# Side-chain preferences of a nanobody against a cupin domain

The target was a cupin domain-containing protein from Pseudomonadota: MFSQYDPKKVEWRRVTDPSCTAFHVEFDYSLLGYDLPSQRLDMMLRYVNQGHCRRHRHRASTMTLVLEGEQHLDEFQPGGTTKRIVRKAGDYAIAPVDALPHDEWGGENGGTVIYSLHAPDGIIFEYFNEDMTETWTTSIEEFVASWEKGSVYGWQPEAAGRRNVRAGPRPVTGGARNSPGPVRPG

The starting binder was a nanobody: QVKLEESGGGLVQAGRSLRLSCAASEHIEDYYLVGWFRQAPGKERESVAVISNLIDRKSYADSVKGRFTISRDNAKKTLYLQMNSLKPEDTAVYYCAALKDMFDGDISWGQGTQVTVSS

Folding the sequences together gives this model.
């Protein structure tokens, strides 16, 4: 049985992080499916408003397919250099567990990717602060719980069954000059 | 960012107990993660005990399982670490930490409280 990709039927949720001052954090994500016994999770990301994901590494083995636009990665190499990777619509890649840390965005025009993740220890992502002196991880269970319960603080899903009363943040159609949020001591 | 203040550290003999407290400026029960970390001289900071509030799960370092218990008192905005059967290798500065959301924010740290376990 096959399903057709239809971005109008995807339940997108917007993430922002005003505490990150190095770059503008903003993207959409969607949980497509998961299976805890097999430690698998499939998700989509959509890069919007020239925003980035928060700096992270994939702890899970990750299949990537670019559905629309582009995926740009700055991958941090041993020794302090970076490697730029650009994937375009139709491109497929697979990476083993414990990939190098990267910055991730959609370039000038954005993009949409699907990830299929397999995490033998249940951990899918490890996030970093800007200078990479602090880290935290997210498990499949935590990702699923976040999706099922909604945002913990300060964020409301755009697609949640809202009534006619205004609620939650609105998507931003911004240029490259959006101001970052205040600096937070770590 | 939440302000965190540890207390309850000190000098204690091996085999005895100590309870650390972390007073928070905000309600921490809806934070994604709260926990205790420690740093011994010349070592990197390590996780000791963490509550994932999102999935209601407590996790402990192998070296402290069965001896330490993490808990919180929501009315008092306080995180606790009960440390039993203390060993000299538990000597470290202990830090309270909180992370508000899985995607949003940096880890907030307390200033630390010294625990010294003598033989």
């Amino acid at each position: 049985m096959f399903s057709q990709y239809d971005p109008k039927k995807v339940e997108w949720r917007r993430v922002t992080d005003p505490s990150c001052t190095a770059f503008h954090v903003e993207f959409d994500y969607s949980l497509l499916g998961y299976d805890l016994p097999s430690q698998r999770l499939d998700m989509m990301l959509r890069y919007v408003n020239q925003g980035h994901c928060r700096r992270h590494r994939h702890r899970a083995s990750t299949m990537t397919l670019v559905l629309e636009g582009e995926q740009h990665l700055d991958e941090f190499q041993p020794g302090g250099t970076t490697k730029r990777i650009v994937r375009k619509a139709g491109d497929y890649a697979i990476a083993p567990v414990d990939a190098l840390p990267h910055d991730e965005w959609g370039g000038e025009n954005g993009g949409t990717v699907i990830y299929s993740l397999h995490a033998p220890d249940g951990i899918i992502f490890e996030y970093f602060n800007e200078d990479m002196t602090e880290t935290w991880t997210t498990s499949i269970e935590e990702f699923v719980a976040s999706w099922e319960k909604g945002s913990v603080y300060g964020w409301q899903p755009e697609a949640a069954g809202r009534r006619n009363v205004r609620a939650g943040p609105r998507p931003v159609t911004g240029g490259a000059r959006n101001s970052p949020g205040p600096v937070r001591p770590g | 960012q939440v302000k965190l203040e540890e207390s309850g550290g000190g000098l204690v003999q091996a085999g005895r107990s100590l309870r650390l407290s972390c007073a928070a400026s905000e309600h921490i029960e809806d934070y994604y993660l709260v926990g205790w970390f420690r740093q011994a001289p010349g070592k990197e900071r390590e996780s000791v005990a963490v509550i994932s509030n999102l999935i209601d799960r407590k996790s402990y370092a192998d070296s402290v399982k069965g001896r330490f218990t993490i808990s919180r008192d929501n009315a008092k905005k306080t995180l606790y670490l009960q440390m039993n059967s203390l060993k000299p290798e538990d000597t470290a500065v202990y830090y309270c930490a909180a992370l508000k959301d899985m995607f949003d924010g940096d880890i907030s740290w307390g200033q630390g409280t010294q625990v010294t376990v003598s033989s």

The site comprised a helical face of the target (Glu141 to Lys149), strand residues including Val15, Tyr29 and Trp136, and loops carrying Asp17, Arg54, Glu134 and Tyr153. Both chains are numbered sequentially, without an antibody scheme. All structures and binding effects were computed, and none was tested experimentally. Each design was made from, and compared with, the best so far, termed the baseline.

## Contacts across the three CDRs

The first design was p.Tyr32Arg/p.Ile55Lys. Binder Tyr32 had hydrogen-bonded to target Thr138, Glu142 and the Thr137 backbone, while Ile55 lay against Glu141 and Glu142. The variant was predicted to bind far less strongly than the baseline. No reliable pose emerged, so positive charge near these glutamates apparently could not replace the original fit, although neither substitution could be blamed alone.

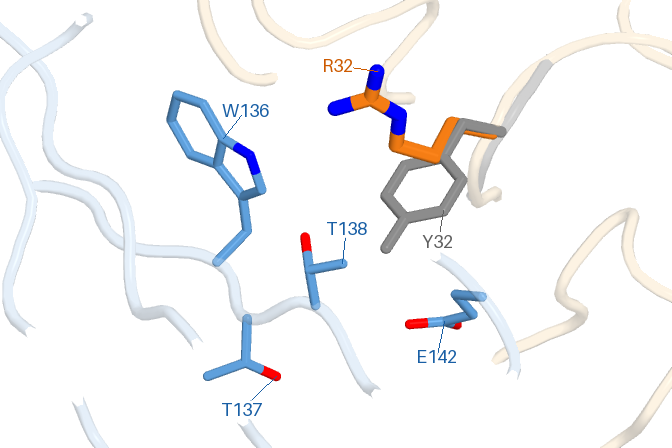
Substitution p.Tyr32Arg on the earlier pose, near target Thr137, Thr138 and Glu142 (old side chain gray, new orange, target blue). Dashes in these pictures mark polar contacts in a single prediction; the description keeps to bonds found in a majority of the models.

In p.Phe103Tyr/p.Gly105Asp, binder Phe103 had nestled among target Val15, Tyr29, Tyr127 and Phe143, and the Gly105 backbone had bonded to Asp17. Interaction was predicted to be strongly disfavoured. The binder could not be placed reliably. A hydroxyl in a hydrophobic pocket, a carboxylate beside Asp17, or both may have been responsible.

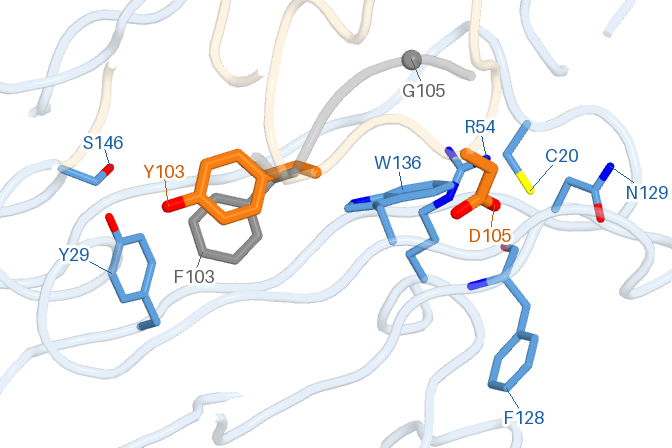
Substitutions p.Phe103Tyr/p.Gly105Asp on the earlier pose, with target Tyr29, Arg54 and Trp136.

Design p.Arg57Lys/p.Asp104Ile altered binder Arg57, which had formed a salt bridge with target Glu141, and Asp104, which had sat against the like-charged Asp17. It was expected to bind far more avidly and became the baseline. In a shifted pose, Lys57 only grazed Glu141, while Ile104 rested on target Thr16 and Asp17. Relief of charge repulsion was a plausible cause, though the substitutions were not separated.

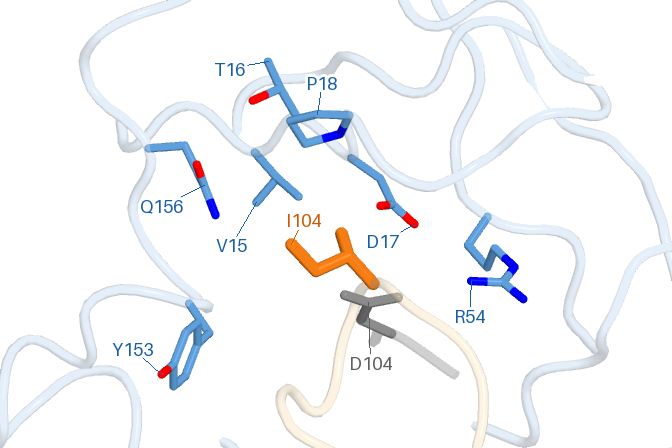
Substitution p.Asp104Ile beside target Val15, Thr16 and Asp17.

Next, p.Ile107Trp replaced a binder isoleucine lying against target Trp136. Predicted binding surpassed that of the baseline, and the substitution was retained. Trp107 kept that contact and hydrogen-bonded to the target's Thr135 backbone. As the pose adjusted, binder Arg45 paired with target Glu134 and Ile104 reached Val15, while Asp106 lost its salt bridge to target Arg54. The broad indole probably suited the neighbouring tryptophan.

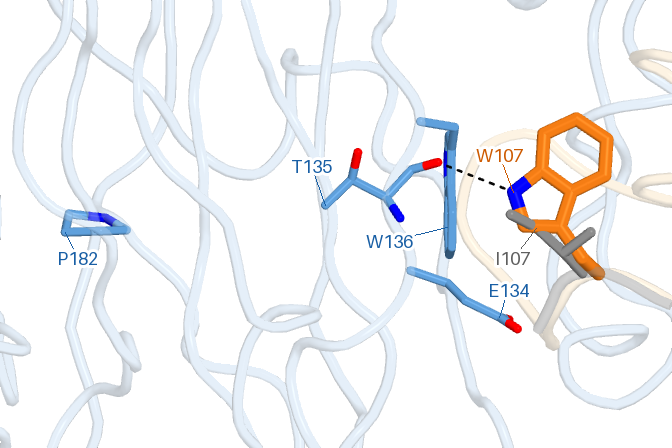
Substitution p.Ile107Trp with target Glu134, Thr135 and Trp136.

## CDR1 and its surroundings

Substitution p.Asp30Met concerned a binder aspartate that only brushed target Val152 and Tyr153. Carrying it, the binder was predicted to bind worse. Met30 settled against Val152 and Asp106 met target Ser19, but the shifted binder lost its Ile104 contact with Val15 and a Gly105 backbone bond to target Arg54. Added hydrophobic contact at the rim seemingly did not compensate.

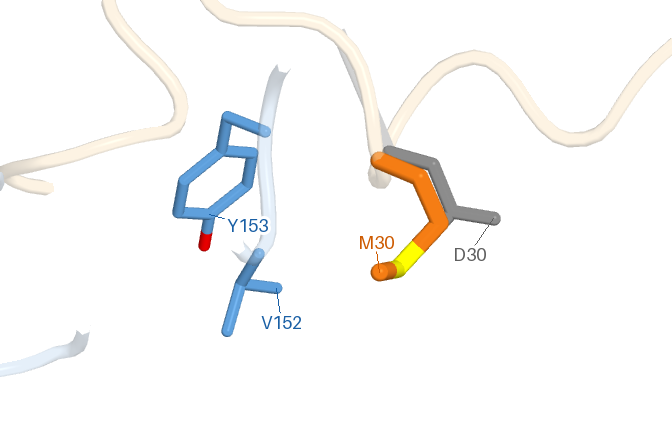
Substitution p.Asp30Met beside target Val152 and Tyr153.

In p.Tyr31His/p.Asn53Arg, binder Tyr31 had made slight contact with target Tyr153, and Asn53 had no consistent partner. The modelled variant bound far less strongly than the baseline. It gave no dependable pose, which such sparse original contacts did not explain.

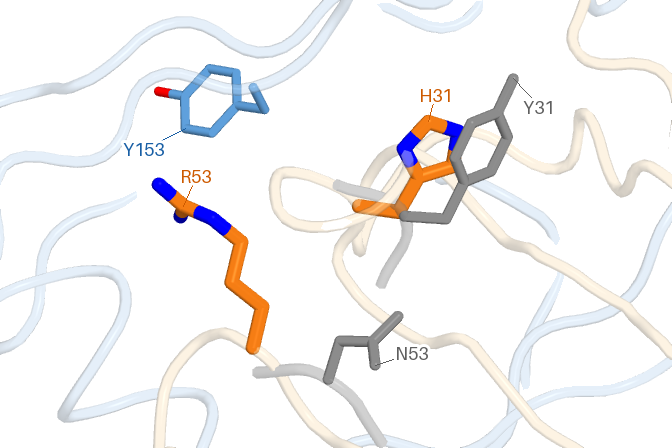
Substitutions p.Tyr31His/p.Asn53Arg, with target Tyr153.

Design p.Tyr32Lys/p.Trp107Phe changed both the binder tyrosine bonded to target Thr137, Thr138 and Glu142 and the tryptophan engaging Thr135 and Trp136. Interaction was computed to be heavily disfavoured. The binder adopted a different pose, with Lys32 against target Ile114 and Phe107 against Leu65 and Tyr92. Losing the hydrogen bonds of either ring, or both, may have released it from the original site.

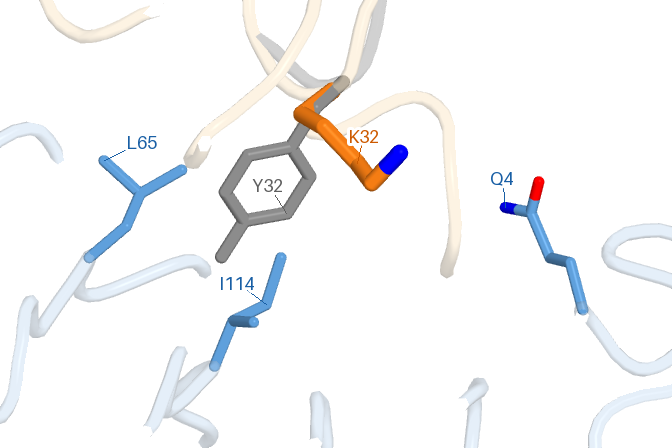
Substitution p.Tyr32Lys, with the old binder laid onto the new pose near target Gln4, Leu65 and Ile114.

Substitution p.Asp30Gly removed the binder side chain that skimmed target Val152 and Tyr153. The variant was predicted to bind less avidly than the baseline. Gly30 had no persistent partner, and the pose moved. Since methionine had also fared worse, aspartate may have supported the loop's shape or solvation in ways the contacts did not reveal.

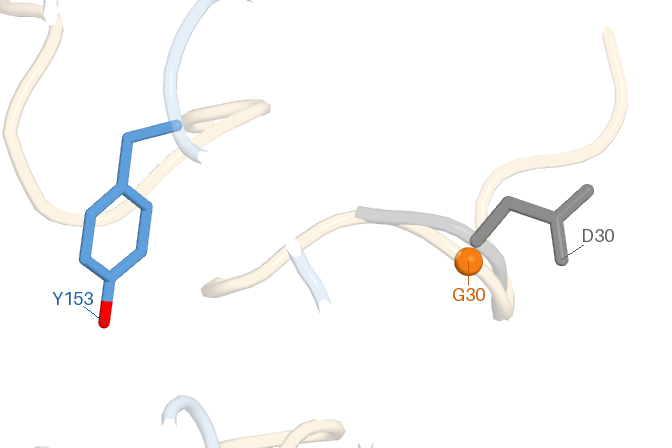
Substitution p.Asp30Gly near target Tyr153.

## The hydrophobic residues of CDR3

In p.Met102Ile, binder Met102 had lain against target Thr138, Phe143 and Ser146, its backbone bonded to Trp136. Predicted binding exceeded that of the baseline, which this design replaced. Ile102 kept the side-chain contacts without the backbone bond. Binder Asp101 gained a hydrogen bond to target Ser146, Phe103 exchanged Tyr127 for Phe125, and Asp106 reached Ser19, while Ile104 left Val15 and the Leu54 backbone lost its bond to Lys149. The more rigid, β-branched side chain may have seated the loop better.

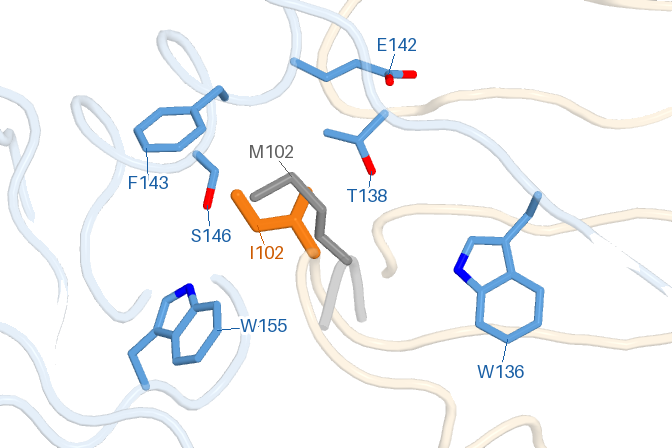
Substitution p.Met102Ile among target Thr138, Phe143 and Ser146.

Design p.Trp107Met replaced the binder indole, which still lay against target Trp136 but no longer bonded to Thr135. With methionine, the binder was expected to bind far worse. Met107 still touched Trp136, and Asp106 regained its salt bridge to target Arg54, but the shift cost the Asp101 bond to Ser146 and the Phe103 contacts with Phe27 and Phe125. Like the earlier isoleucine, methionine probably offered too little flat surface.

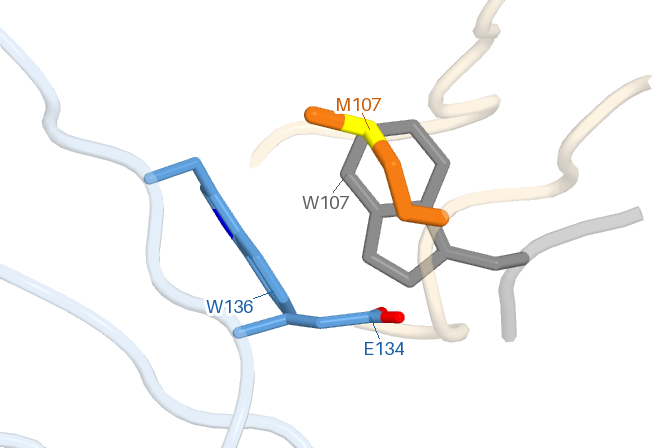
Substitution p.Trp107Met with target Glu134 and Trp136.

Substitution p.Ile102Leu exchanged the binder residue contacting target Thr138, Phe143 and Ser146 for its isomer. The variant was computed to bind far less strongly. Leu102 retained only Thr138, and the displaced loop lost its Asp101 bond to Ser146 and Phe103 contact with Phe125. Shape appeared to matter more than hydrophobicity, since isoleucine and unbranched methionine both reached Phe143 whereas γ-branched leucine did not.

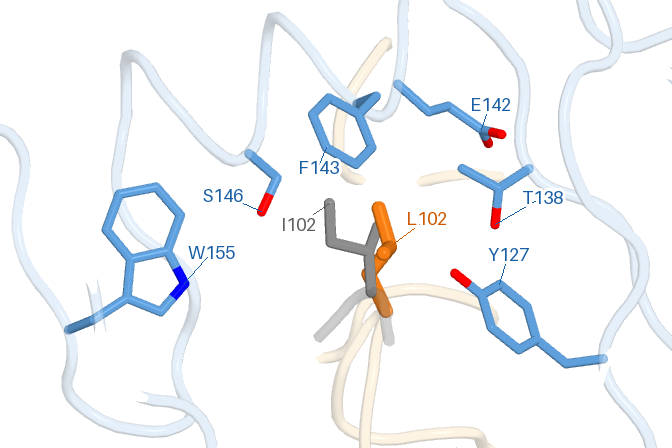
Substitution p.Ile102Leu among target Thr138, Phe143 and Ser146.

## The helical face and the CDR3 turn

In p.Asn53Tyr, the binder asparagine had been in marginal contact with target Lys149. Interaction was predicted to be markedly disfavoured. Tyr53 found no stable partner, the pose moved, and binder Asp101 lost its bond to Ser146. The contacts explained little, though bulk here may have disturbed CDR2, as it might also have done in the arginine-containing design.

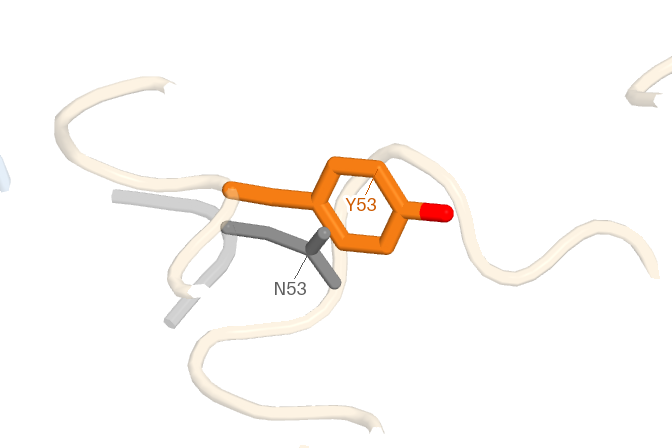
Substitution p.Asn53Tyr, with no target residue close enough to be drawn.

Design p.Leu54Arg altered a binder leucine resting on target Glu142, Ala145 and Ser146. It was expected to bind much less avidly than the baseline. The binder's new arginine hydrogen-bonded to Ser146 but gave up the leucine's packing, while Asp101 lost its own bond to that serine. A long cation probably suited neither this small nonpolar patch nor the nearby target Lys149.

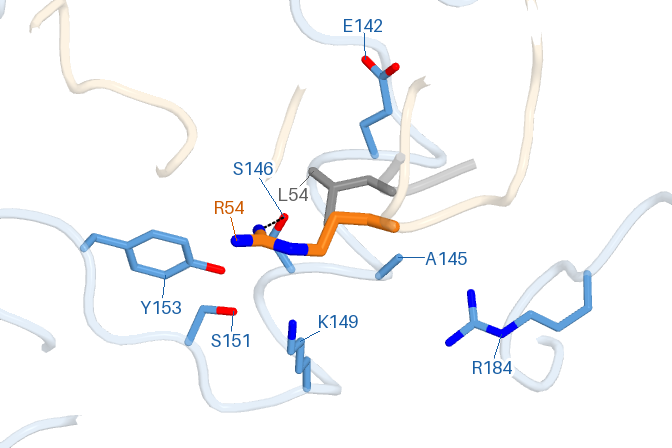
Substitution p.Leu54Arg beside target Glu142, Ala145, Ser146 and Lys149.

Substitution p.Leu33Trp enlarged a binder residue that scarcely reached target Glu142. Modelled binding trailed far behind that of the baseline. Trp33 only brushed Thr137 and Glu142, and in the altered pose Asp101 parted from Ser146 and Phe103 from Phe125. The indole may have crowded the binder's loops while adding little interface.

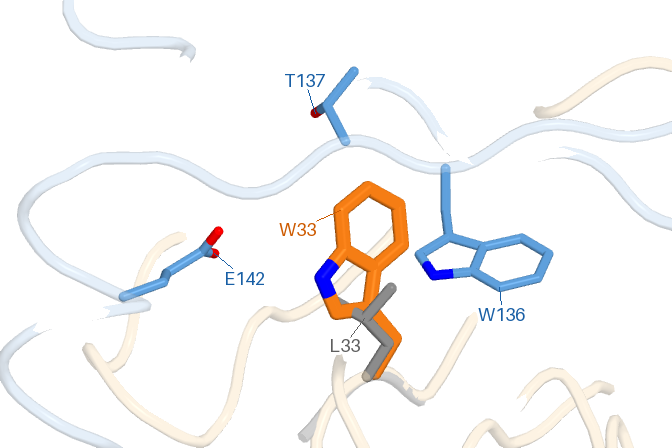
Substitution p.Leu33Trp near target Trp136, Thr137 and Glu142.

In p.Leu54Val/p.Ile102Met, binder Leu54 had covered target Glu142, Ala145 and Ser146, and Ile102 had contacted Thr138, Phe143 and Ser146. Carrying both substitutions, the binder was predicted to bind about like the baseline, which remained unchanged. Val54 kept the helix contacts and added packing and a backbone bond with Lys149. Met102 restored the Trp136 backbone bond, but Asp101 lost Ser146, and Phe103 traded Phe125 and Phe143 for Tyr127. Valine may have offset the return to methionine, although it was never tried alone.

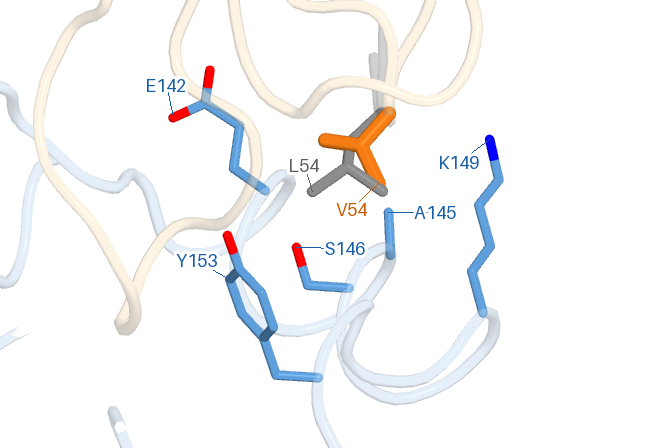
Substitution p.Leu54Val beside target Glu142, Ala145, Ser146 and Lys149.

Design p.Gly105Arg added a side chain where the binder backbone had bonded to target Asp17. The modelled variant bound far less strongly than the baseline. Arg105 lost that bond, lay against target Arg54 and Trp136, and formed a salt bridge with Glu134. Binder Arg45 lost its own bridge to Glu134, and Tyr32 its bonds to Thr137 and Thr138. The new charge pair thus seemed merely to replace an existing one, at a turn that may need glycine's small size.

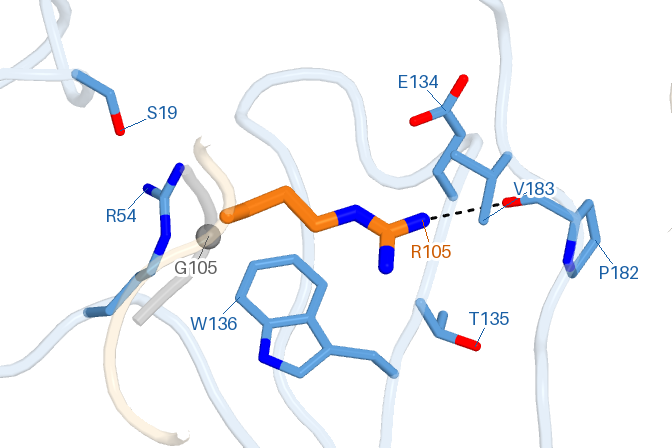
Substitution p.Gly105Arg with target Arg54, Glu134 and Trp136.

## Requirements of the interface

The best design carried p.Arg57Lys/p.Met102Ile/p.Asp104Ile/p.Ile107Trp and was predicted to bind far better than the starting nanobody, with a confidently modelled interface: QVKLEESGGGLVQAGRSLRLSCAASEHIEDYYLVGWFRQAPGKERESVAVISNLIDKKSYADSVKGRFTISRDNAKKTLYLQMNSLKPEDTAVYYCAALKDIFIGDWSWGQGTQVTVSS

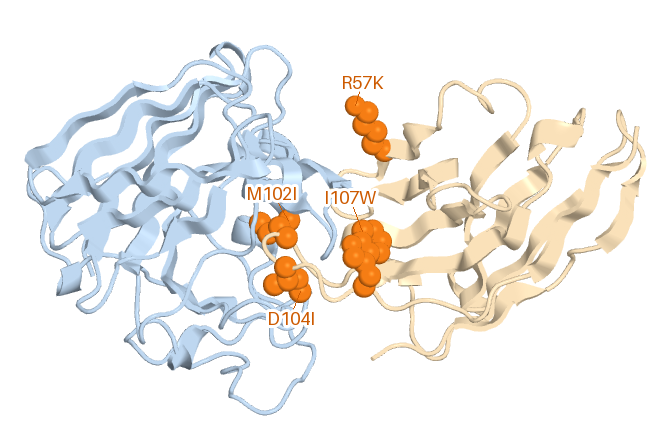
The final complex, with the target pale blue, the binder pale orange and side chains differing from the start as orange spheres.

The predictions favoured a largely hydrophobic CDR3. Binder Phe103 occupied the pocket formed by target Val15, Phe27, Tyr29, Met43, Phe125 and Phe143, though it was never varied alone. Isoleucine was preferred at binder position 102, against Thr138, Phe143 and Ser146, and tryptophan at 107, against Trp136. Beside target Asp17, the favoured arrangement was a nonpolar residue at 104, introduced together with Lys57, followed by glycine at 105.

Around this core, the models favoured keeping binder Tyr32 bonded to target Thr137, Thr138 and Glu142, compact aliphatic residues at 54 and 55 against the helix, and Arg45 paired with Glu134. Binder Asp30 and Asn53 were best left in place despite their sparse contacts. The predictions argued against leucine at binder position 102, methionine at 107, bulky rings at 33 or 53, arginine at 54 or 105 and, more tentatively, positive charge at 32 or acidic side chains facing target Asp17.